# A minibinder on the helical face of a HEPN domain protein

The starting design was a 66-residue minibinder that rested a helix and the preceding loop against a helical face of its target, a HEPN domain-containing protein.

Target sequence: MTLRHKIIWCRKQKNGVKLIEPNDNLSEAYLKKSNEALKVMKKIGGVSKEWSISSAYYARYNAVYSLLMKCGIESEIHDCTLAIFRFLFRQEFEEDVFEEVEAVKEQRINTQYYTDRNLNNKKYQAIVKGTPDFILKIESFIINLTKDQIEEIRKKLKKLIEK

Starting binder: NEPMDFIAKIPKNFPYDFDVGVAQVKAMDEGAGTEEEFIKSVTDILKEEGNDKALAIFQEMVRKVQ

Predicted complex (target, then binder):
Amino acid sequence: MTLRHKIIWCRKQKNGVKLIEPNDNLSEAYLKKSNEALKVMKKIGGVSKEWSISSAYYARYNAVYSLLMKCGIESEIHDCTLAIFRFLFRQEFEEDVFEEVEAVKEQRINTQYYTDRNLNNKKYQAIVKGTPDFILKIESFIINLTKDQIEEIRKKLKKLIEK
Amino acid sequence: NEPMDFIAKIPKNFPYDFDVGVAQVKAMDEGAGTEEEFIKSVTDILKEEGNDKALAIFQEMVRKVQ
């Protein structure tokens, strides 16, 4: 399934994708949530692989959602949020940025539903170590985002979700 | 250390909850030094936020640790 087909699927889902007013306050609130998840990962995430992966995932996901709120893009479906992120920002980040958050989401699902599943320790350490840098990349992009760029991003998404 | 001893006793298959995790970090940052102080502090934080779901999850966590 192509990214465009995925976003069209998201359009058809209840609360799958919606253009709202760009919201600096919500963007800042989600970035704060991202940093809170980062503190959880650092201080107590080591209690289990599930807690480490879940806190790393929420740190990354909330940073992505902060960017979407900055652009006035809403979704209640995690797969749709990540597909929209990749579709709109593919030219702005290296491919590994998108692959990393998508992989962490899959690992979170595995640890949540498969308690005796062994996660490769090298992958686990890479996820944990990479999370602060992921947040900084997203935050840096948000800080430099202009109103003209936001409108261009919104136009690109609009073409897929509105007729 | 006592808050960390509590956390180390959490069953490894206990489900992750974001708000519980944040409250635990806040309780430690506020200086809860004993297990009793930690449990009370986390409970008070979640009650003050009005987060009934996270509070119920933490109460179950306390039962599982003890």
């Amino acid at each position: 399934m192509t990214l465009r087909h995925k976003i069209i699927w998201c359009r058809k889902q209840k609360n799958g994708v919606k253009l709202i007013e760009p919201n600096d306050n919500l963007s800042e609130a989600y970035l704060k949530k991202s940093n809170e998840a980062l503190k959880v990962m650092k201080k107590i995430g080591g209690v289990s692989k599930e807690w480490s992966i879940s806190s790393a995932y929420y740190a990354r996901y909330n940073a992505v959602y902060s960017l979407l709120m900055k652009c006035g893009i809403e979704s209640e479906i995690h797969d749709c949020t990540l597909a929209i992120f990749r579709f709109l920002f593919r030219q702005e980040f290296e491919e590994d940025v998108f692959e990393e958050v998508e992989a962490v989401k899959e690992q979170r699902i595995n640890t949540q539903y498969y308690t005796d599943r062994n996660l490769n320790n090298k992958k686990y350490q890479a996820i944990v170590k990479g999370t602060p840098d992921f947040i900084l990349k997203i935050e840096s992009f948000i800080i430099n985002l202009t109103k003209d760029q936001i409108e261009e991003i919104r136009k690109k998404l609009k073409k897929l979700i509105e007729k | 250390n006592e808050p960390m001893d509590f956390i180390a006793k959490i069953p490894k298959n206990f489900p992750y909850d974001f708000d519980v995790g944040v409250a635990q970090v806040k309780a430690m940052d506020e200086g809860a030094g004993t297990e009793e102080e930690f449990i009370k502090s986390v409970t008070d934080i979640l009650k003050e936020e009005g987060n009934d779901k996270a509070l119920a999850i933490f109460q179950e966590m306390v039962r599982k640790v003890q």

Along binder helix 2, F18 lay against target K33 and A37, V22 against E36, Q24 against I44, and V25 among K39, V40, K43 and I44. Binder D29 formed salt bridges with target K39 and K43. From the loop, Y16 nestled against target W51, S54, S55 and Y58, while N13 reached T115. Binder I7, in helix 1, met target I44 and V47, and M61, in helix 4, met target W51.

All structures and binding outcomes described here were computed, not measured. Each trial began from the best design so far, and its swaps were carried forward only if it came out ahead.

## The loop and helix 2

Trial 1 combined the loop swaps I10->L and F14->Y, and the modelled interaction got weaker. Position 10 had no steady target contact with either side chain. F14 had grazed target E50 and W51, whereas Y14 made a backbone hydrogen bond to W51, so the contacts did not explain the decline.

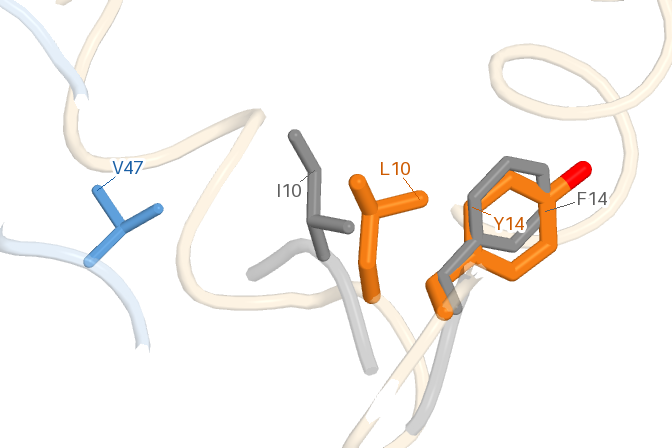
I10->L and F14->Y near target V47, with old side chains in gray, new ones in orange and target residues in blue. Each close-up shows one of several predicted models, with close polar atoms joined by dashes; only those that persist from model to model count as bonds in the text.

Trial 2, F14->K, came out far behind in the prediction. The variant could not be placed reliably on the target. Since the phenylalanine had only brushed target E50 and W51, its ring may have mattered more for shaping the loop.

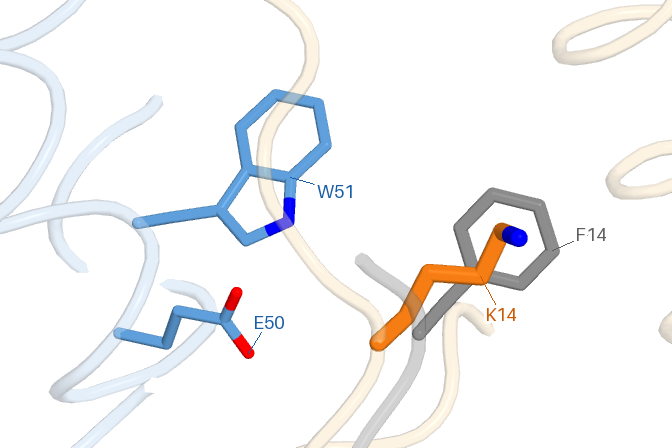
F14->K laid onto the earlier design's pose, beside target E50 and W51.

In trial 3, A8->K with D29->S had a negative predicted effect, and no dependable pose emerged. A8 had only skimmed target V47, while D29 had paired with target K39 and K43. Losing that charge pairing was a plausible cause, though the added lysine could also have contributed.

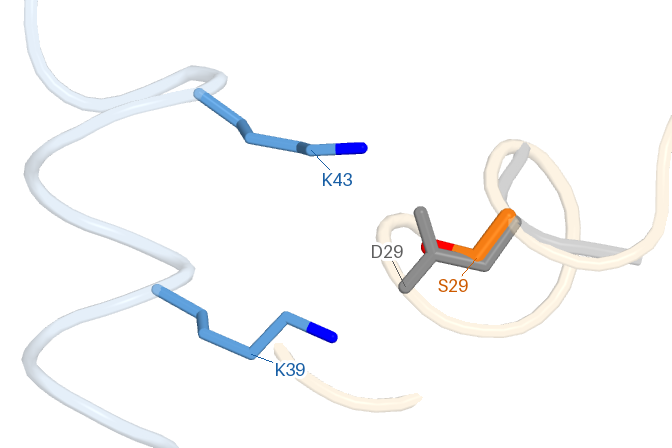
D29->S laid onto the earlier design's pose, with target K39 and K43.

Trial 4 paired I10->L with V25->A and was expected to give a weaker binder. Its position on the target was uncertain. Alanine would fill less of the space among target K39, V40, K43 and I44, but its effect could not be separated from that of the loop swap.

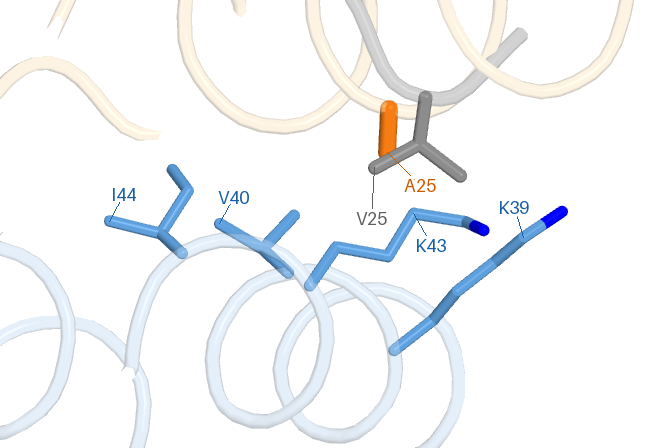
V25->A among target K39, V40, K43 and I44.

F18->Y, in trial 5, was predicted to diminish binding. The phenylalanine had rested on target K33 and A37, where an added hydroxyl might have been hard to accommodate, but there was no trustworthy pose to confirm this.

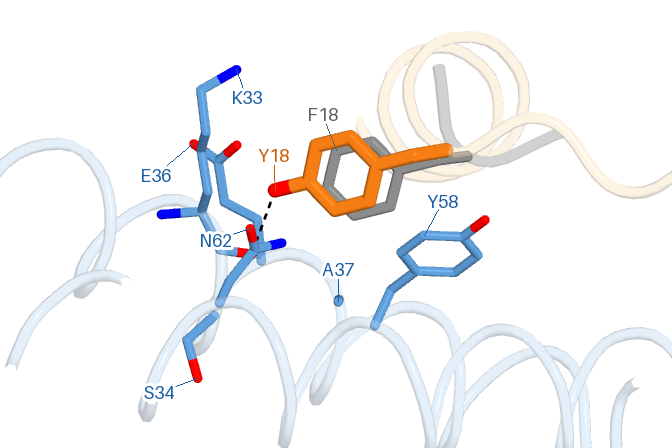
F18->Y with target residues including K33, A37 and Y58.

With V25->I and K26->E in trial 6, the modelled interaction got much weaker, and the binder's placement was unresolved. Isoleucine may have crowded the valine's site by target V40 and I44. K26 had no lasting contact, but a glutamate there might have been repelled by target E36.

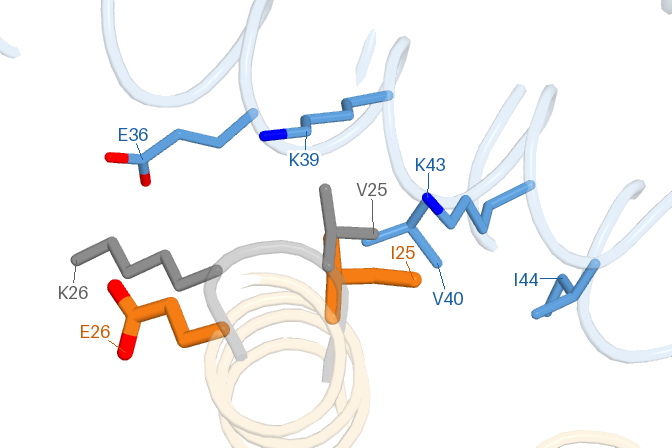
V25->I and K26->E facing target E36, K39, V40, K43 and I44.

Trial 7 made Y16->E and D29->T, and the predicted effect was strongly negative. No reliable pose was found. The swaps removed both the ring beside target W51 and Y58 and the charge facing target K39 and K43, and either loss could have been costly.

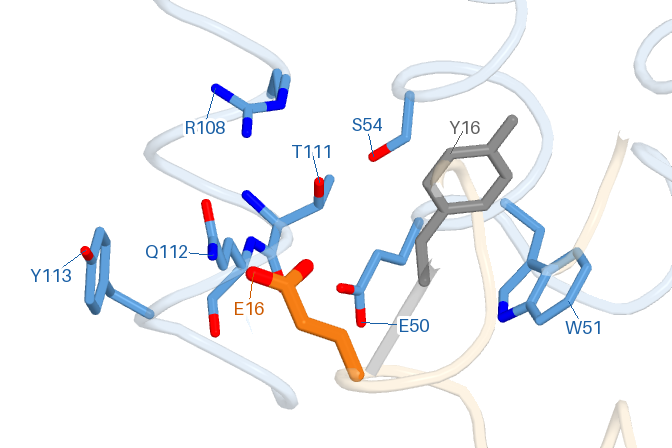
Y16->E laid onto the earlier design's pose, near target E50, W51, S54 and R108.

Trial 8, K12->E, was expected to yield a much weaker binder. The loop lysine had lightly touched target E50, so reversing its charge may have turned attraction into repulsion, although the variant's geometry remained uncertain.

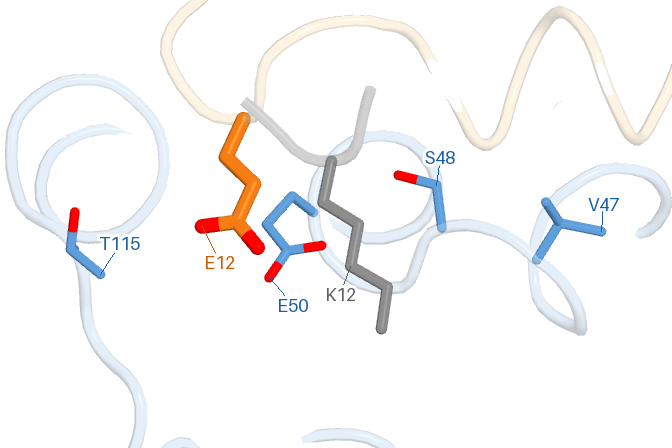
K12->E near target V47, S48, E50 and T115.

In trial 9, F18->W came out behind in the prediction, without a well-defined pose. Taken with the tyrosine result, this suggested that the site by target K33 and A37 poorly tolerated rings that were larger or more polar than phenylalanine's.

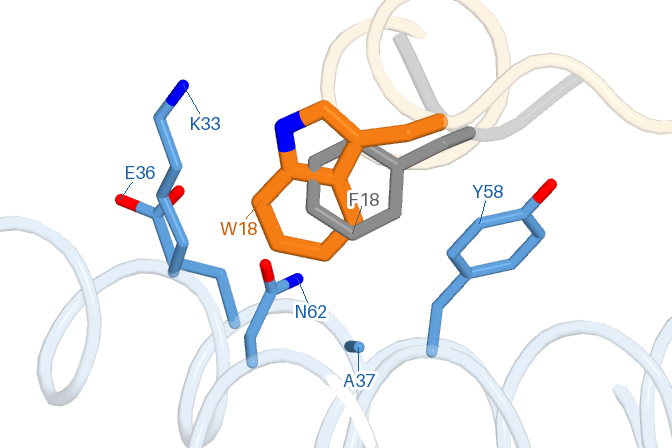
F18->W with target K33, E36, A37, Y58 and N62.

Trial 10 introduced K26->I, and the modelled interaction weakened. Neither side chain held a steady target contact, and elsewhere binder V20 gained packing against target W51. These contacts left the result unexplained.

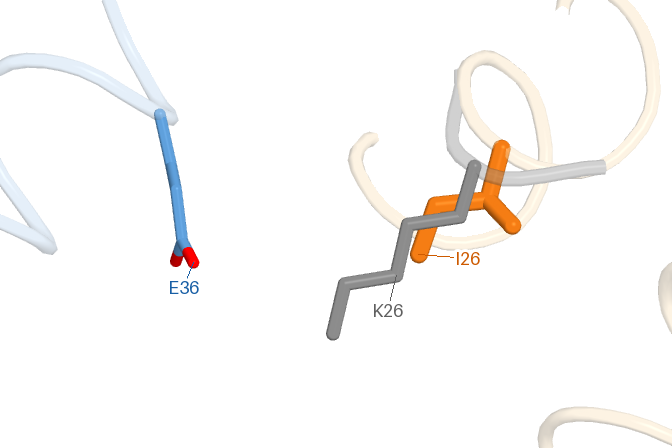
K26->I near target E36.

## The patch around target I44

Trial 11 made M4->Q in helix 1, and the predicted effect was positive. Methionine had grazed target K43 and I44, while glutamine grazed only K43. Binder I10 now settled on target V47 and binder Y16 on target E50, while binder I7, N13 and F18 lost their packing on target V47, T115 and K33, respectively. A polar side chain may have suited this peripheral position, or the benefit may have come from the rearranged packing. The swap was carried forward.

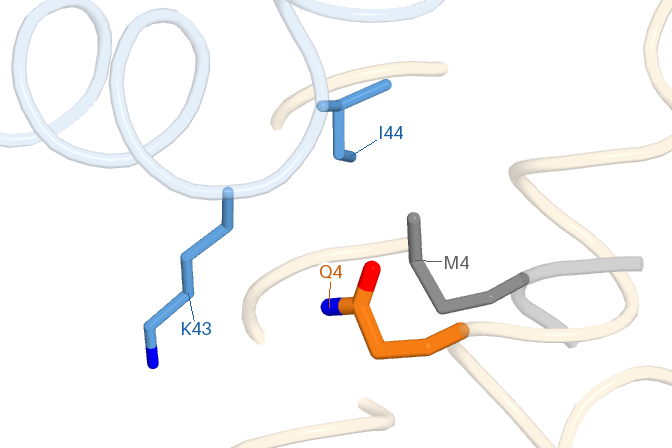
M4->Q beside target K43 and I44.

Trial 12 added Q24->M and A56->K, which together were predicted to boost binding. M24 kept the glutamine's contact with target I44 and also reached W51, as a flexible nonpolar chain is well suited to do. Position 56, in helix 4, had no steady target contact before or after. The contacts pointed toward methionine, but neither swap was tested alone. Both joined Q4 in the best design so far.

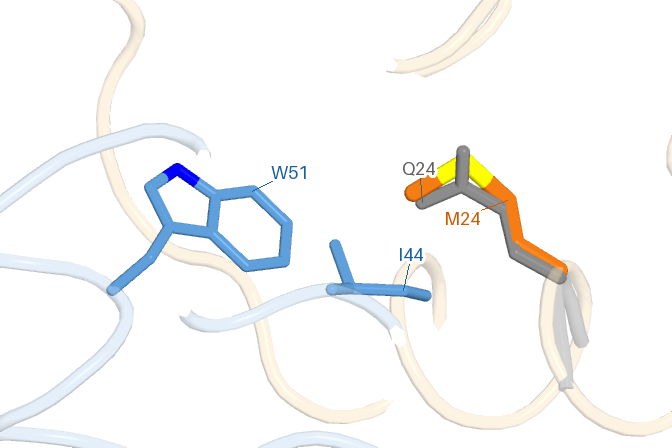
Q24->M with target I44 and W51.

## The loop against target W51

In trial 13, P11->R made the modelled interaction much weaker. Proline had scarcely met target V47, whereas arginine hydrogen-bonded to that residue's backbone and lay against target S48 and W51. Binder Q4, I7 and I10 also found new packing, although I10 left target V47. However, two backbone hydrogen bonds present in the best design so far disappeared, from binder F14 to target W51 and from binder Y16 to target E50. The rigid proline may have held the loop in shape for them.

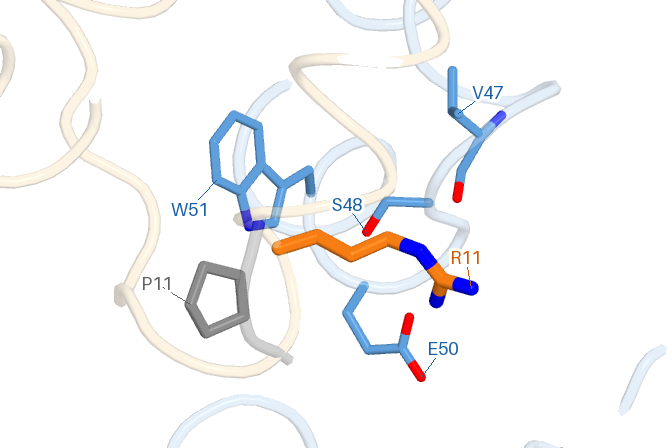
P11->R with the old binder laid onto the new pose, by target V47, S48, E50 and W51.

Trial 14, Y16->D, fell far behind in the prediction and gave no credible pose. Tyrosine had spread across target E50, W51, S54, S55 and Y58. Aspartate was probably too short to cover that surface, and it would have brought a negative charge close to E50.

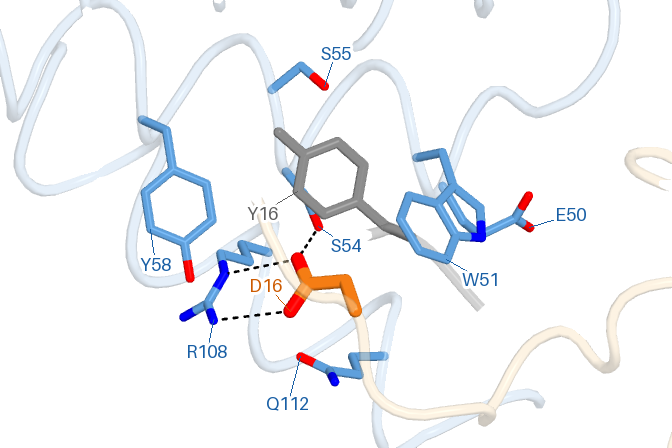
Y16->D with target residues including E50, W51, S54 and Y58.

Y16->N followed in trial 15 and was predicted to diminish binding sharply. Asparagine hydrogen-bonded to the target's E50 backbone and to W51 and S54, but packed against only the latter two. Among other shifts, binder F14 lost its backbone bond to target W51. Because this side chain was neutral, the result suggested that the ring itself mattered and that new hydrogen bonds could not replace it.

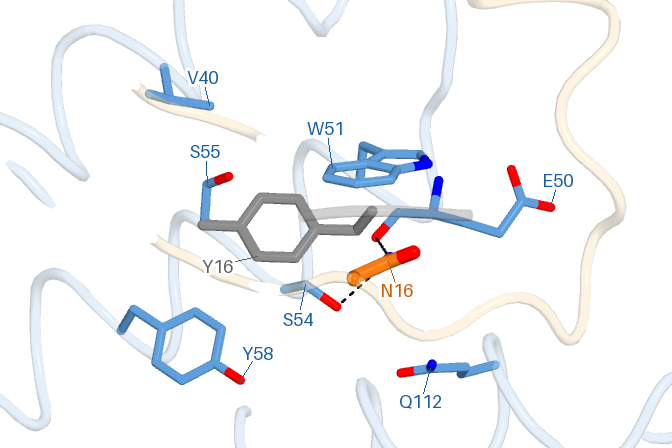
Y16->N among target E50, W51, S54, S55 and Y58.

Trial 16 combined F14->D with F18->M, for a strongly negative predicted effect. D14 lost the backbone bond to target W51 and merely brushed target Q112, while binder Y16 lost its bond and packing with target E50. M18 kept the contact with target A37 and added K33. A disturbed loop seemed the likelier cause, though the swaps were not separated.

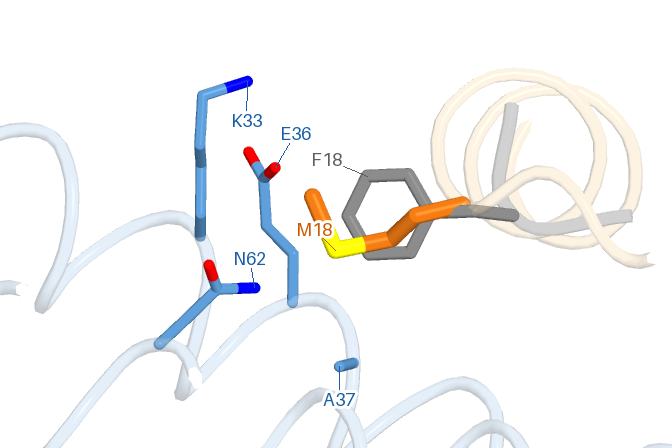
F18->M near target K33, E36, A37 and N62.

With Y16->F in trial 17, the design was expected to be a stronger binder. Phenylalanine preserved the backbone bond to target E50 and all of the tyrosine's packing partners, and binder F18 gained contact with target Y58. The hydroxyl was apparently dispensable, and removing it may have lowered the cost of burying the ring. F16 was carried forward.

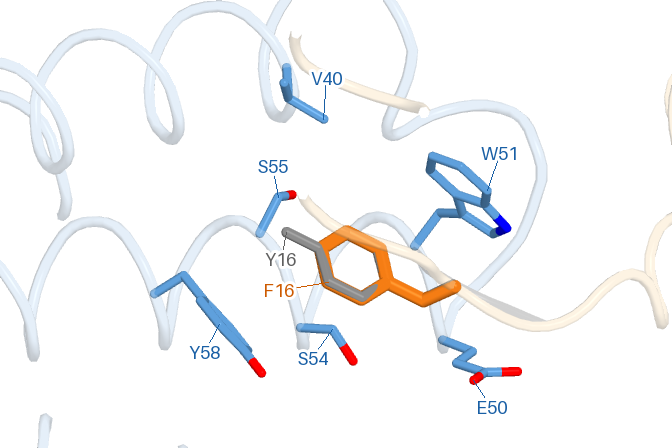
Y16->F among target V40, E50, W51, S54, S55 and Y58.

## Helix 2 along target K39 to I44

Trial 18, D29->A, came out far behind in the prediction. The salt bridges to target K39 and K43 vanished, and alanine made no steady contact in their place. The binder shifted, its I7 replaced I10 on target V47, and the loop lost both backbone bonds to the target. The charge pairing therefore seemed to help align the whole interface.

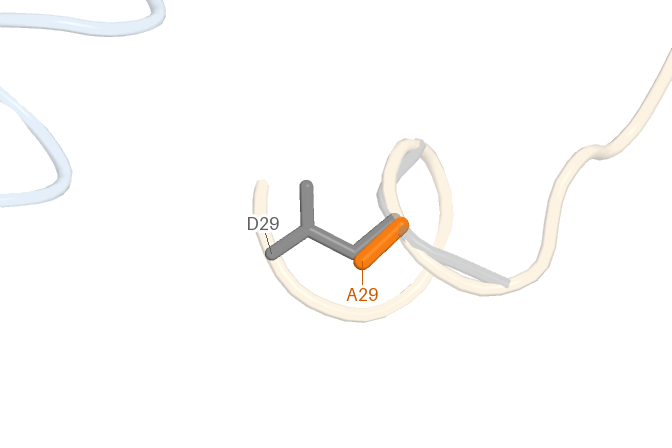
D29->A, with the old binder laid onto the new pose.

In trial 19, G21->V left the modelled interaction much weaker. Glycine had sat in light contact with target V40, I44 and W51. Valine pressed against W51, but the pose moved, and although helix 1 gained packing, the loop again lost both backbone bonds. Having no side chain at position 21 probably let the helices approach closely.

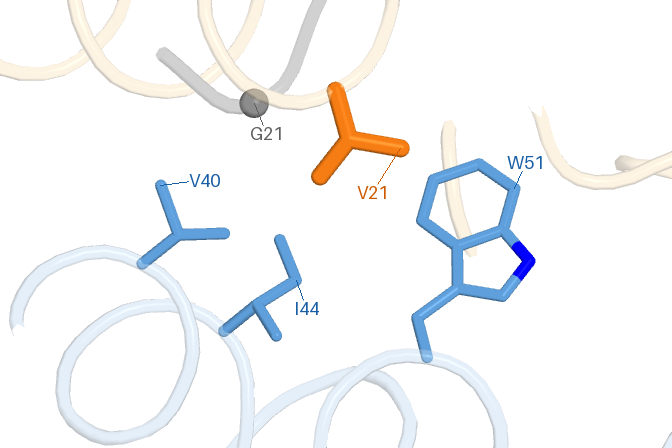
G21->V facing target V40, I44 and W51.

## The interface as a whole

The best design overall came from trial 17 and carried M4->Q, Y16->F, Q24->M and A56->K. It came out far ahead of the start in the prediction, with a confidently modelled interface.

Final binder: NEPQDFIAKIPKNFPFDFDVGVAMVKAMDEGAGTEEEFIKSVTDILKEEGNDKALKIFQEMVRKVQ

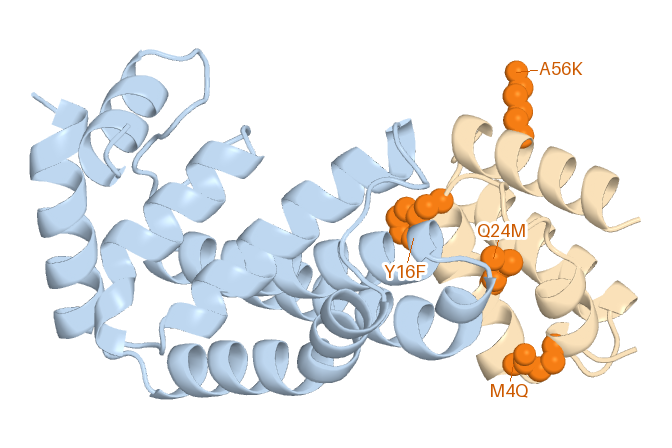
The final complex, with the target in pale blue, the binder in pale orange and side chains that differ from the start as orange spheres.

The predictions favored a binder that surrounded target W51 with nonpolar side chains: phenylalanine at 16, supported by methionines at 24 and 61. They also favored a loop retaining P11, K12 and F14, with backbone hydrogen bonds to target E50 and W51. On binder helix 2, the preferred pattern was phenylalanine at 18, glycine at 21, valine at 25 and an acidic residue at 29 facing target K39 and K43, although positions 24 and 25 were changed only alongside other swaps. At the edge, glutamine was preferred to methionine at binder position 4.

The changes to avoid, by these predictions, were replacing the ring at 16 with a small polar or acidic group, putting a charge at 14 or an acid at 12, enlarging 18 or 21, and removing the charge at 29. New local contacts did not compensate when the loop lost its backbone bonds to the target.